The starting design is a 63-residue minibinder that lays two helices against a DUF429 domain-containing protein from a Thermoplasmatota archaeon.

Target sequence: MYAGVDLAGKEENETGICILDRDVDARTVFKDETIIEFVREASTVAIDAPLTESKKPFRPAERELMKEFGPMLPLNTPGMKKLSERARGIKGKLKDECEVIETYPRAVEKVLEIEKTKSDFESEHEFDAYLCALTAKKYSEGKYERYGKRPESIILPCRS

Starting binder: NQKEKEKRDLIERMLLPIAERMRELRRKLRALKGQPGSEAQIAAVEAELKAMRDLRKAVFALQ

Modelled complex:
Amino acid sequence: MYAGVDLAGKEENETGICILDRDVDARTVFKDETIIEFVREASTVAIDAPLTESKKPFRPAERELMKEFGPMLPLNTPGMKKLSERARGIKGKLKDECEVIETYPRAVEKVLEIEKTKSDFESEHEFDAYLCALTAKKYSEGKYERYGKRPESIILPCRS
Amino acid sequence: NQKEKEKRDLIERMLLPIAERMRELRRKLRALKGQPGSEAQIAAVEAELKAMRDLRKAVFALQ
Repeated sequence: MYAGVDLAGKEENETGICILDRDVDARTVFKDETIIEFVREASTVAIDAPLTESKKPFRPAERELMKEFGPMLPLNTPGMKKLSERARGIKGKLKDECEVIETYPRAVEKVLEIEKTKSDFESEHEFDAYLCALTAKKYSEGKYERYGKRPESIILPCRS
Repeated sequence: NQKEKEKRDLIERMLLPIAERMRELRRKLRALKGQPGSEAQIAAVEAELKAMRDLRKAVFALQ
């Protein structure tokens, strides 16, 4: 069982989650507790949010990704700082139960051959969570590339 | 608005015990599948797990 999270910066906004086992189950949720309870049974959870704090606008991982996939939002804005704080809190509650990785679904979509399209989901948040869940699966299979260095890595699937 | 927030909060409160029960049932199912002669117990756990999935689907439909 694998999980993906397209995390919003605030609980007031829509978060996509996807549970991937035999079936694909993508849902829209809001609260941290709901996210955690849905994903904590997974072997690996992939989150579309910064899992480390950064005072700089870009980490080594973003600089590597931007060379290949184009511009990314800087991490030192108030909105990105709030997102990162939330993501780190969720990771902290999950880390003793499952492996938590950071991914970037915009890049995942470009490198991974996928069976489902955006129109198969009720929202873009749910589709992006599905891309995160696929990355969690590929990571557990050893079929991934690491951008940057631990603990600030961003994980993508290997190109198909 | 405040009414939409209260509705979302209520829905998610309903989802939490369902998620917890489904985890418990999956744990029980894994334990039973290693035991000979547990077919009736497996069928009962799978039936409850299906009922929890149906309930979860109904709760999400309230969104």

The first helix makes most of the contacts, running from the target's loop at F30 and K31 along a helix bearing E33, T34, E37 and F38, and on to E41. The second reaches F38 and the target strand holding D25, R27 and V29. All structures and binding effects here come from computation, not measurement. Each variant edits the incumbent, the best design so far.

## Position 20

The binder's E20 has no steady target contact. Is predicted binding worse or better with E to K at position 20?

Better, and this variant becomes the incumbent. K20 packs against the target's E37, though the binder's R23 loses its hydrogen bond to that residue's backbone. Removing a negative charge beside an acidic patch probably helps.

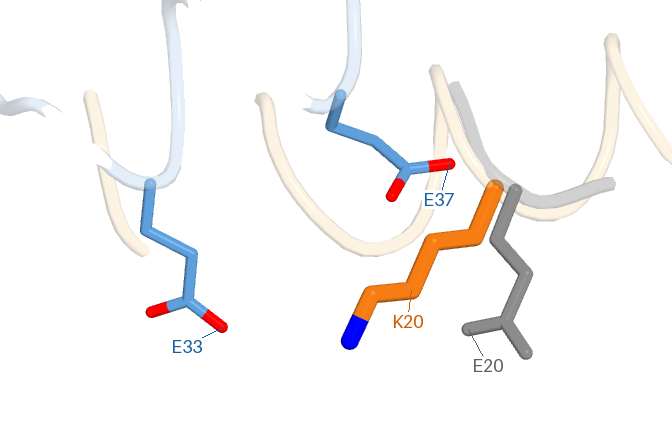
E to K at position 20 near E33 and E37, with the old side chain gray, the new orange and target residues blue. In every panel, a dashed line is a polar contact in that particular model; only those that persist from model to model count as bonds in the text.

## Position 4

The binder's E4 also lacks a steady contact. Does E to K at position 4 tighten modelled binding?

No, it is essentially unchanged, so the incumbent stays. K4 finds no partner either, and the binder's R26 loses touch with the target's M1. Charge seems to matter little this far out.

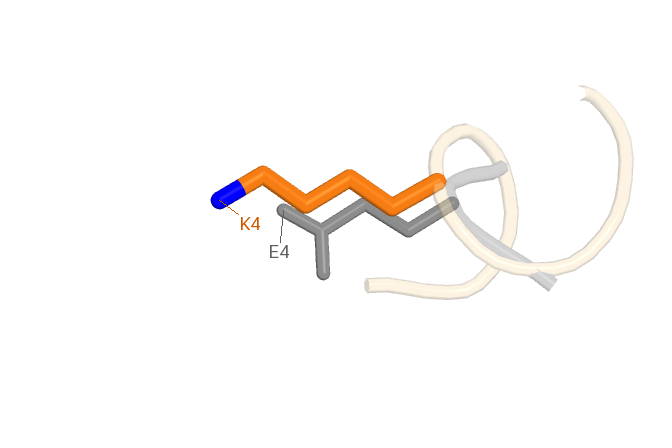
E to K at position 4, with no target residue close enough to draw.

## Position 15

The binder's L15 packs against the target's F38. With L to Y at position 15, is predicted binding stronger or weaker?

Much weaker. Y15 touches the target's T34 and F38 and hydrogen-bonds to the F38 backbone, but the binder's A19 and K20 lose their packing. The bulky ring may wedge the helices apart.

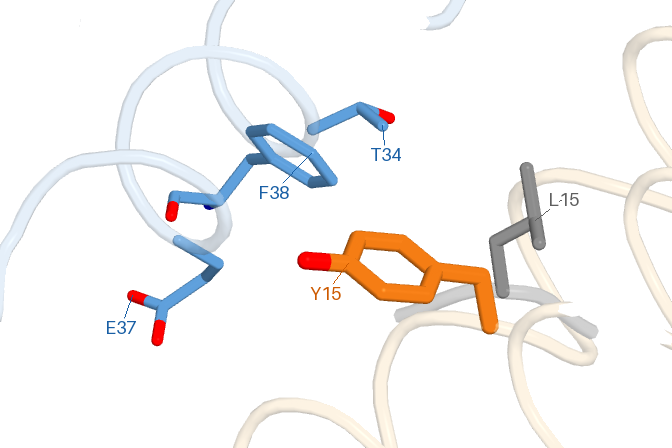
L to Y at position 15, near the target's T34, E37 and F38.

## Position 8

The binder's R8 rests on the target's F30 and hydrogen-bonds to the backbone of the target's E12. Is computed binding worse or better with R to K at position 8?

Far worse. K8 keeps the packing but loses the hydrogen bond, which apparently needs arginine's longer reach.

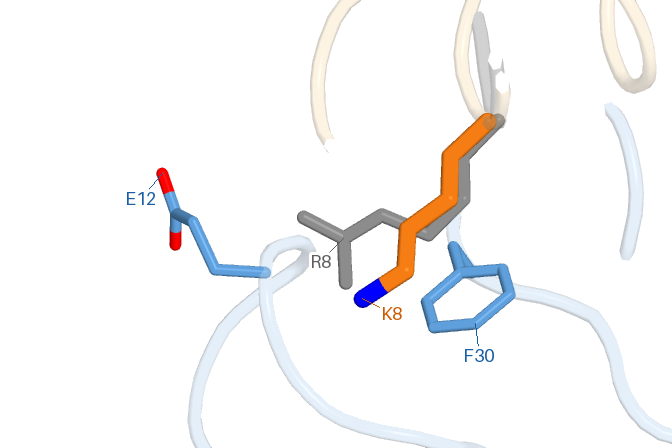
R to K at position 8, near the target's E12 and F30.

## Position 15 again

Does L to G at position 15, removing the side chain against the target's F38, give tighter predicted binding?

No, it is far weaker. G15 hardly reaches F38, and the binder's R8, E12 and K20 each lose a contact. Glycine probably leaves a hollow and loosens the helix; with the tyrosine result, this suggests leucine's size suits the spot.

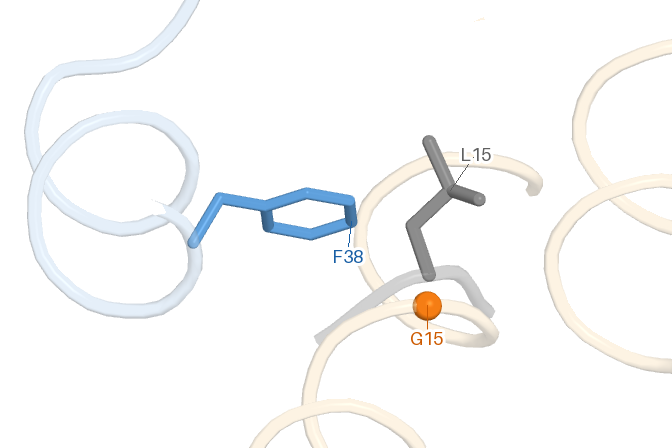
L to G at position 15, near the target's F38.

## Position 16

In the incumbent, L16 packs against the target's E33 and E37. Does L to I at position 16 make modelled binding stronger or weaker?

Stronger, and the edit is kept. I16 sits against the target's E33 and T34. Branching nearer the backbone may fit this surface more snugly, though the contacts alone hardly explain the gain.

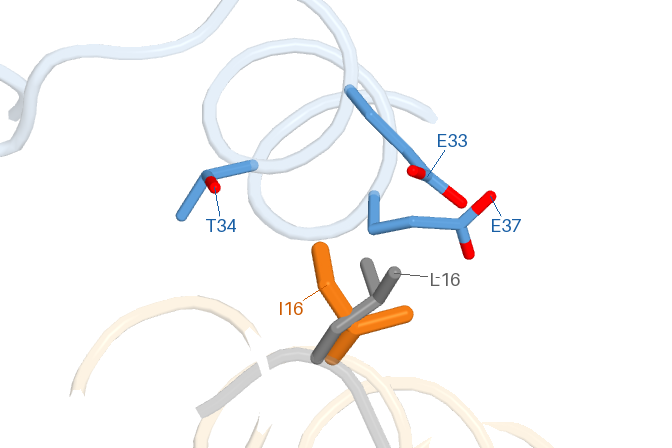
L to I at position 16, near the target's E33, T34 and E37.

## Position 50

K50, on the binder's second helix, makes no lasting target contact. Is predicted binding worse or better with K to A at position 50?

Neither, and the incumbent stands. A50 is equally uninvolved, so there seems little to gain or lose.

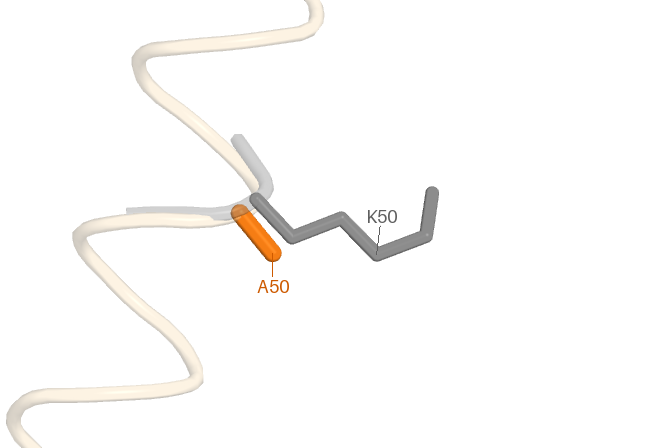
K to A at position 50, with no target residue close enough to draw.

## Position 26

The binder's R26 packs and forms a salt bridge with the target's E41. Is R to N at position 26 expected to tighten binding?

No, it weakens it. N26 hydrogen-bonds to E41, but a short, neutral amide is probably a poor substitute for a charged partner.

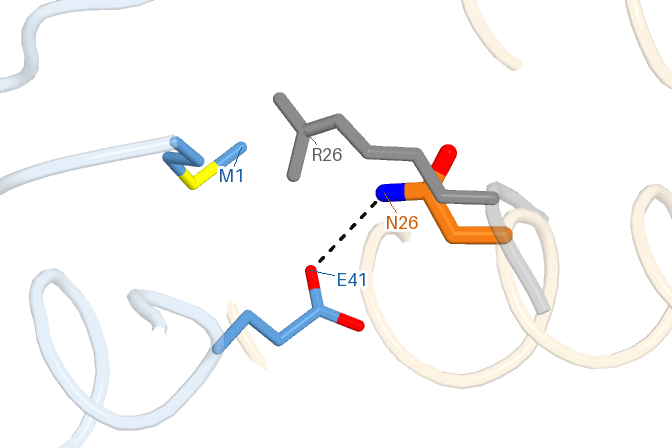
R to N at position 26, near the target's M1 and E41.

## Position 12

The binder's E12 nestles among the target's V29, F30, K31 and T34, hydrogen-bonding to T34 and the backbone of F30 and K31. With E to R at position 12, is predicted binding stronger or weaker?

Far weaker, and the variant cannot be placed reliably. The site likely offers backbone NH groups, which a carboxylate can accept hydrogen bonds from and arginine cannot.

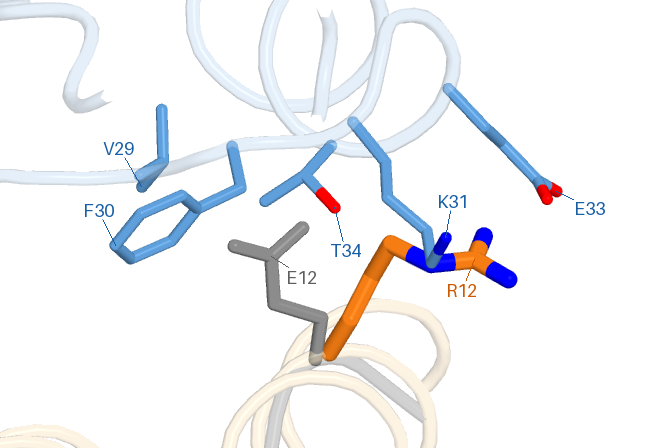
E to R at position 12, overlaid on the earlier pose near the target's V29, F30, K31, E33 and T34.

## Position 12 again

Is computed binding worse or better with E to M at position 12, a similarly sized replacement against the target's F30 and K31?

Far worse, again without a trustworthy pose. Filling the space evidently cannot replace glutamate's hydrogen bonds.

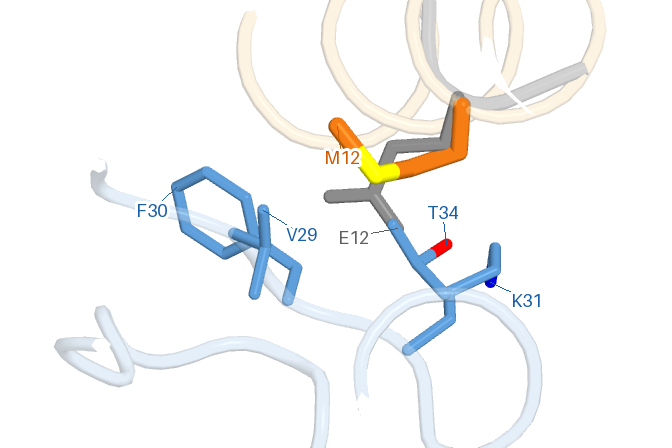
E to M at position 12, overlaid on the earlier pose near the target's V29, F30, K31 and T34.

## Back to position 20

The incumbent's K20 lies against the target's E37. Does K to R at position 20 tighten predicted binding?

No, it is about equal, so lysine stays. R20 keeps the packing and adds salt bridges to the target's E33 and E37. Perhaps either positive residue captures the benefit, since exposed salt bridges compete with water.

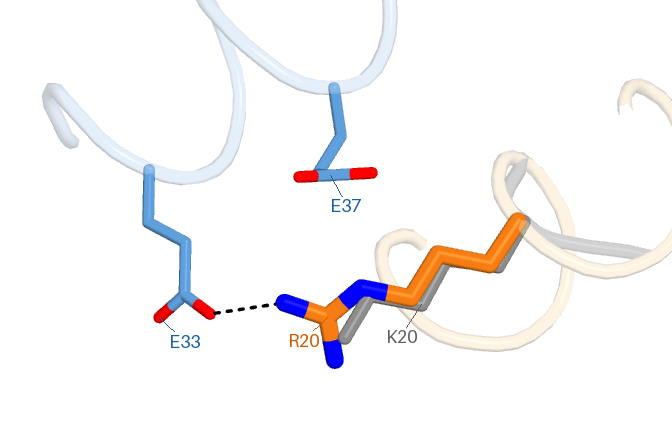
K to R at position 20, near the target's E33 and E37.

## Position 9

The binder's D9 packs against the target's K31 in a salt bridge. Does D to L at position 9 leave modelled binding stronger or weaker?

Much weaker, and no dependable pose emerges. Leucine cannot pair with lysine's charge, suggesting that this bridge helps anchor the helix.

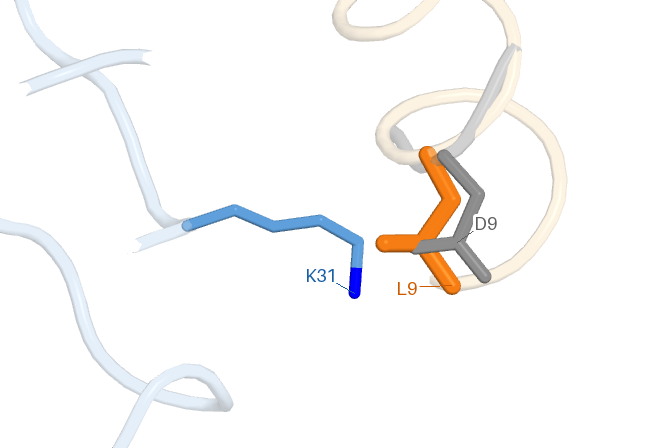
D to L at position 9, overlaid on the earlier pose near the target's K31.

## Serine at position 12

Is predicted binding worse or better with E to S at position 12, where the binder's glutamate hydrogen-bonds to the target's F30, K31 and T34?

Far worse, with the binder's placement uncertain. Serine can hydrogen-bond, but it is uncharged and probably too short to span these partners.

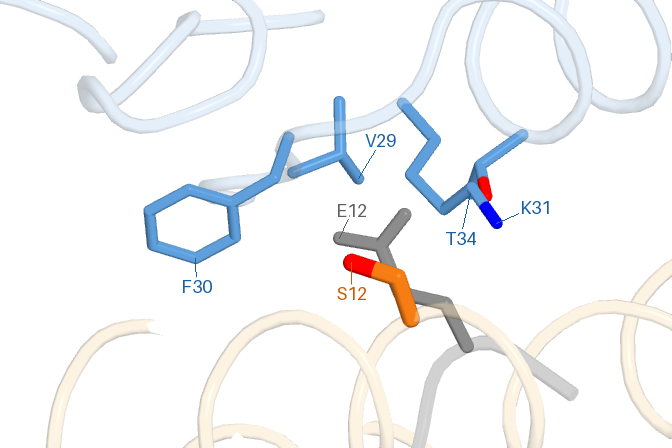
E to S at position 12, near the target's V29, F30, K31 and T34.

## Position 23

The binder's R23 forms a salt bridge with the target's E37 and packs against E41 and the like-charged R40. Does R to K at position 23 tighten computed binding?

No, it is weaker. K23 still touches E41 but pairs with the target's E97 instead of E37, and stays near R40's charge without packing against it. Arginine's broad tip apparently suits this junction better.

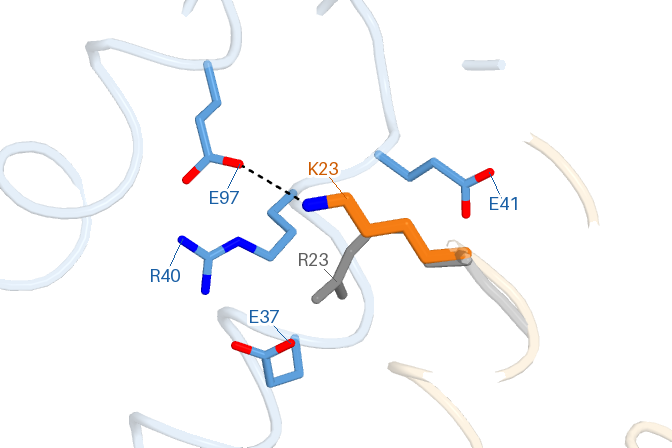
R to K at position 23, near the target's E37, R40, E41 and E97.

## Back to position 26

With R to E at position 26, reversing the charge paired with the target's E41, is predicted binding stronger or weaker?

Far weaker. E26 holds no steady contact and is probably repelled by E41. Positive, then neutral, then negative appears to be the order of preference.

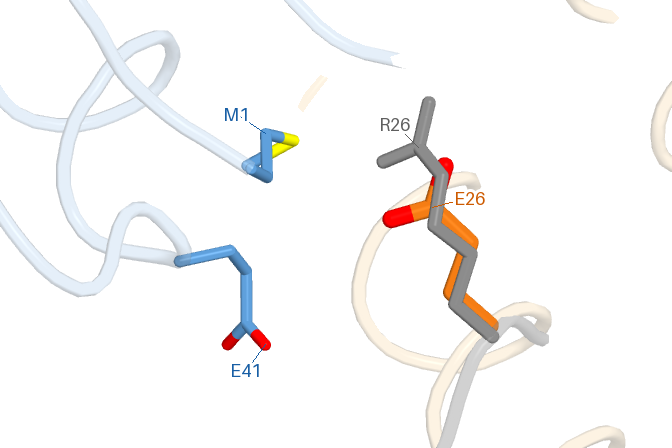
R to E at position 26, near the target's M1 and E41.

## Position 57

The binder's K57 has no steady partner on the target. Is modelled binding worse or better with K to N at position 57?

Better, making this the new incumbent. N57 hydrogen-bonds to the target's R27. The edit likely helps both by adding that bond and by removing a positive charge near the arginine.

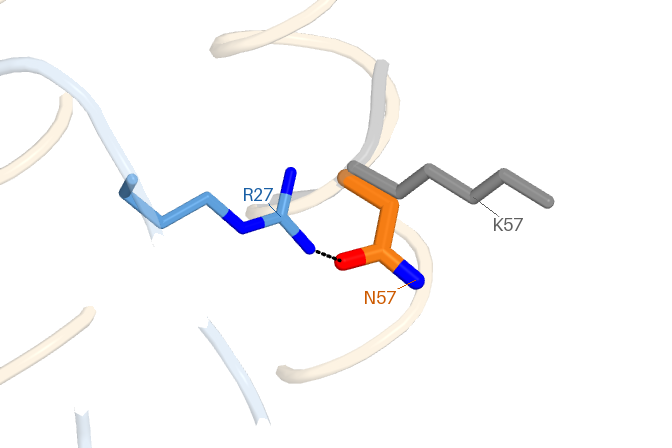
K to N at position 57, near the target's R27.

## Back to position 50

The binder's K50 still has no steady contact. With N57 in place, does K to A at position 50 tighten predicted binding?

No, it is essentially unchanged, and lysine remains. A50 again engages nothing, consistent with a position outside the interface.

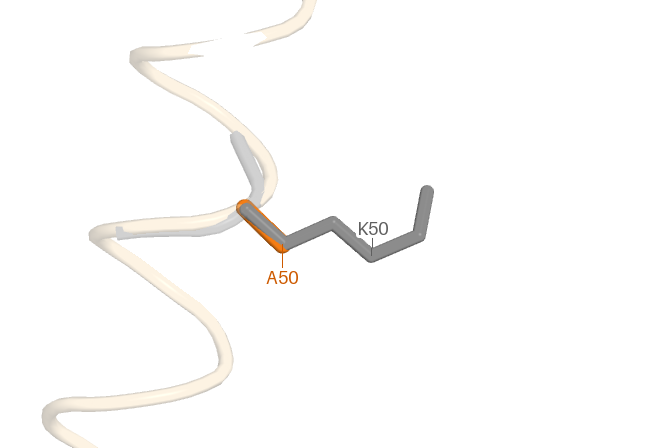
K to A at position 50, with no target residue near enough to show.

## Phenylalanine at position 12

The incumbent's E12 remains hydrogen-bonded to the target's F30, K31 and T34. Does E to F at position 12 make computed binding stronger or weaker?

Much weaker. F12 lies against the target's K31 and E33, and the binder's I16 gains contact with E37, but glutamate's hydrogen bonds are gone. Packing apparently cannot compensate.

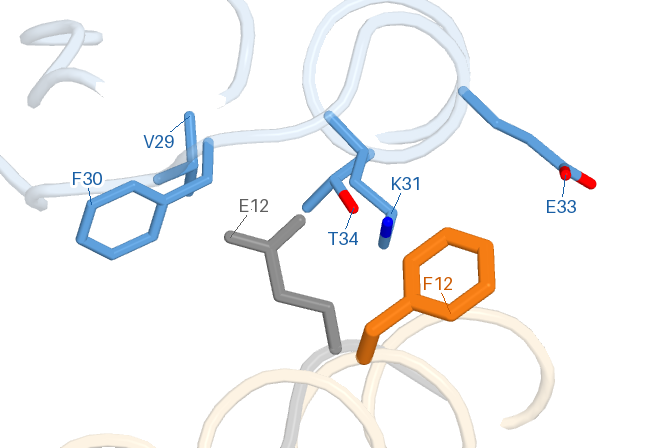
E to F at position 12, near the target's V29, F30, K31, E33 and T34.

## What the target asks of a binder

The best design carries E to K at position 20, L to I at position 16 and K to N at position 57. It is predicted to bind far better than the start, with a confidently modelled interface.

Final binder: NQKEKEKRDLIERMLIPIAKRMRELRRKLRALKGQPGSEAQIAAVEAELKAMRDLRNAVFALQ

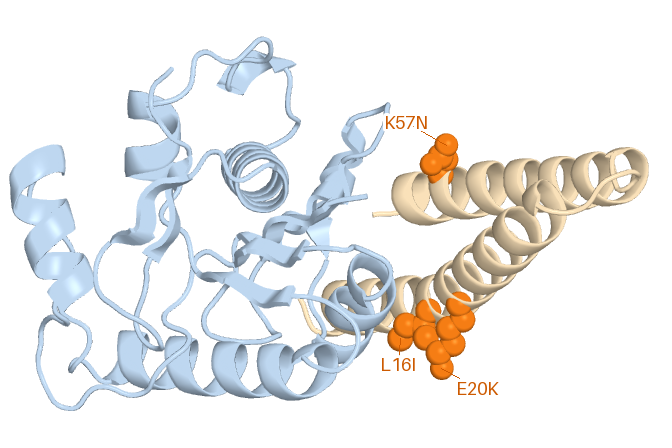
The final complex, with the target pale blue, the binder pale orange and side chains that differ from the start as orange spheres.

The predictions favor a precise polar anchor at the target's F30 and K31 loop: binder arginine at 8, aspartate at 9 and glutamate at 12. Mid-helix, they favor medium aliphatic side chains, with leucine at 15 against the target's F38 and isoleucine at 16. Facing the target's acidic E37 and E41, they favor positive charge: lysine or arginine at 20, and arginine at 23 and 26. On the second helix, they favor neutral asparagine at 57 beside the target's R27. The binder's R30, R56, F60 and Q63 also make contacts but remain untested, while the edits at 4 and 50 matter little.

The same predictions argue against replacing the binder's acids at 9 and 12, putting tyrosine or glycine at 15, placing acids at 20 or 26, or treating lysine as a stand-in for arginine at 8 and 23.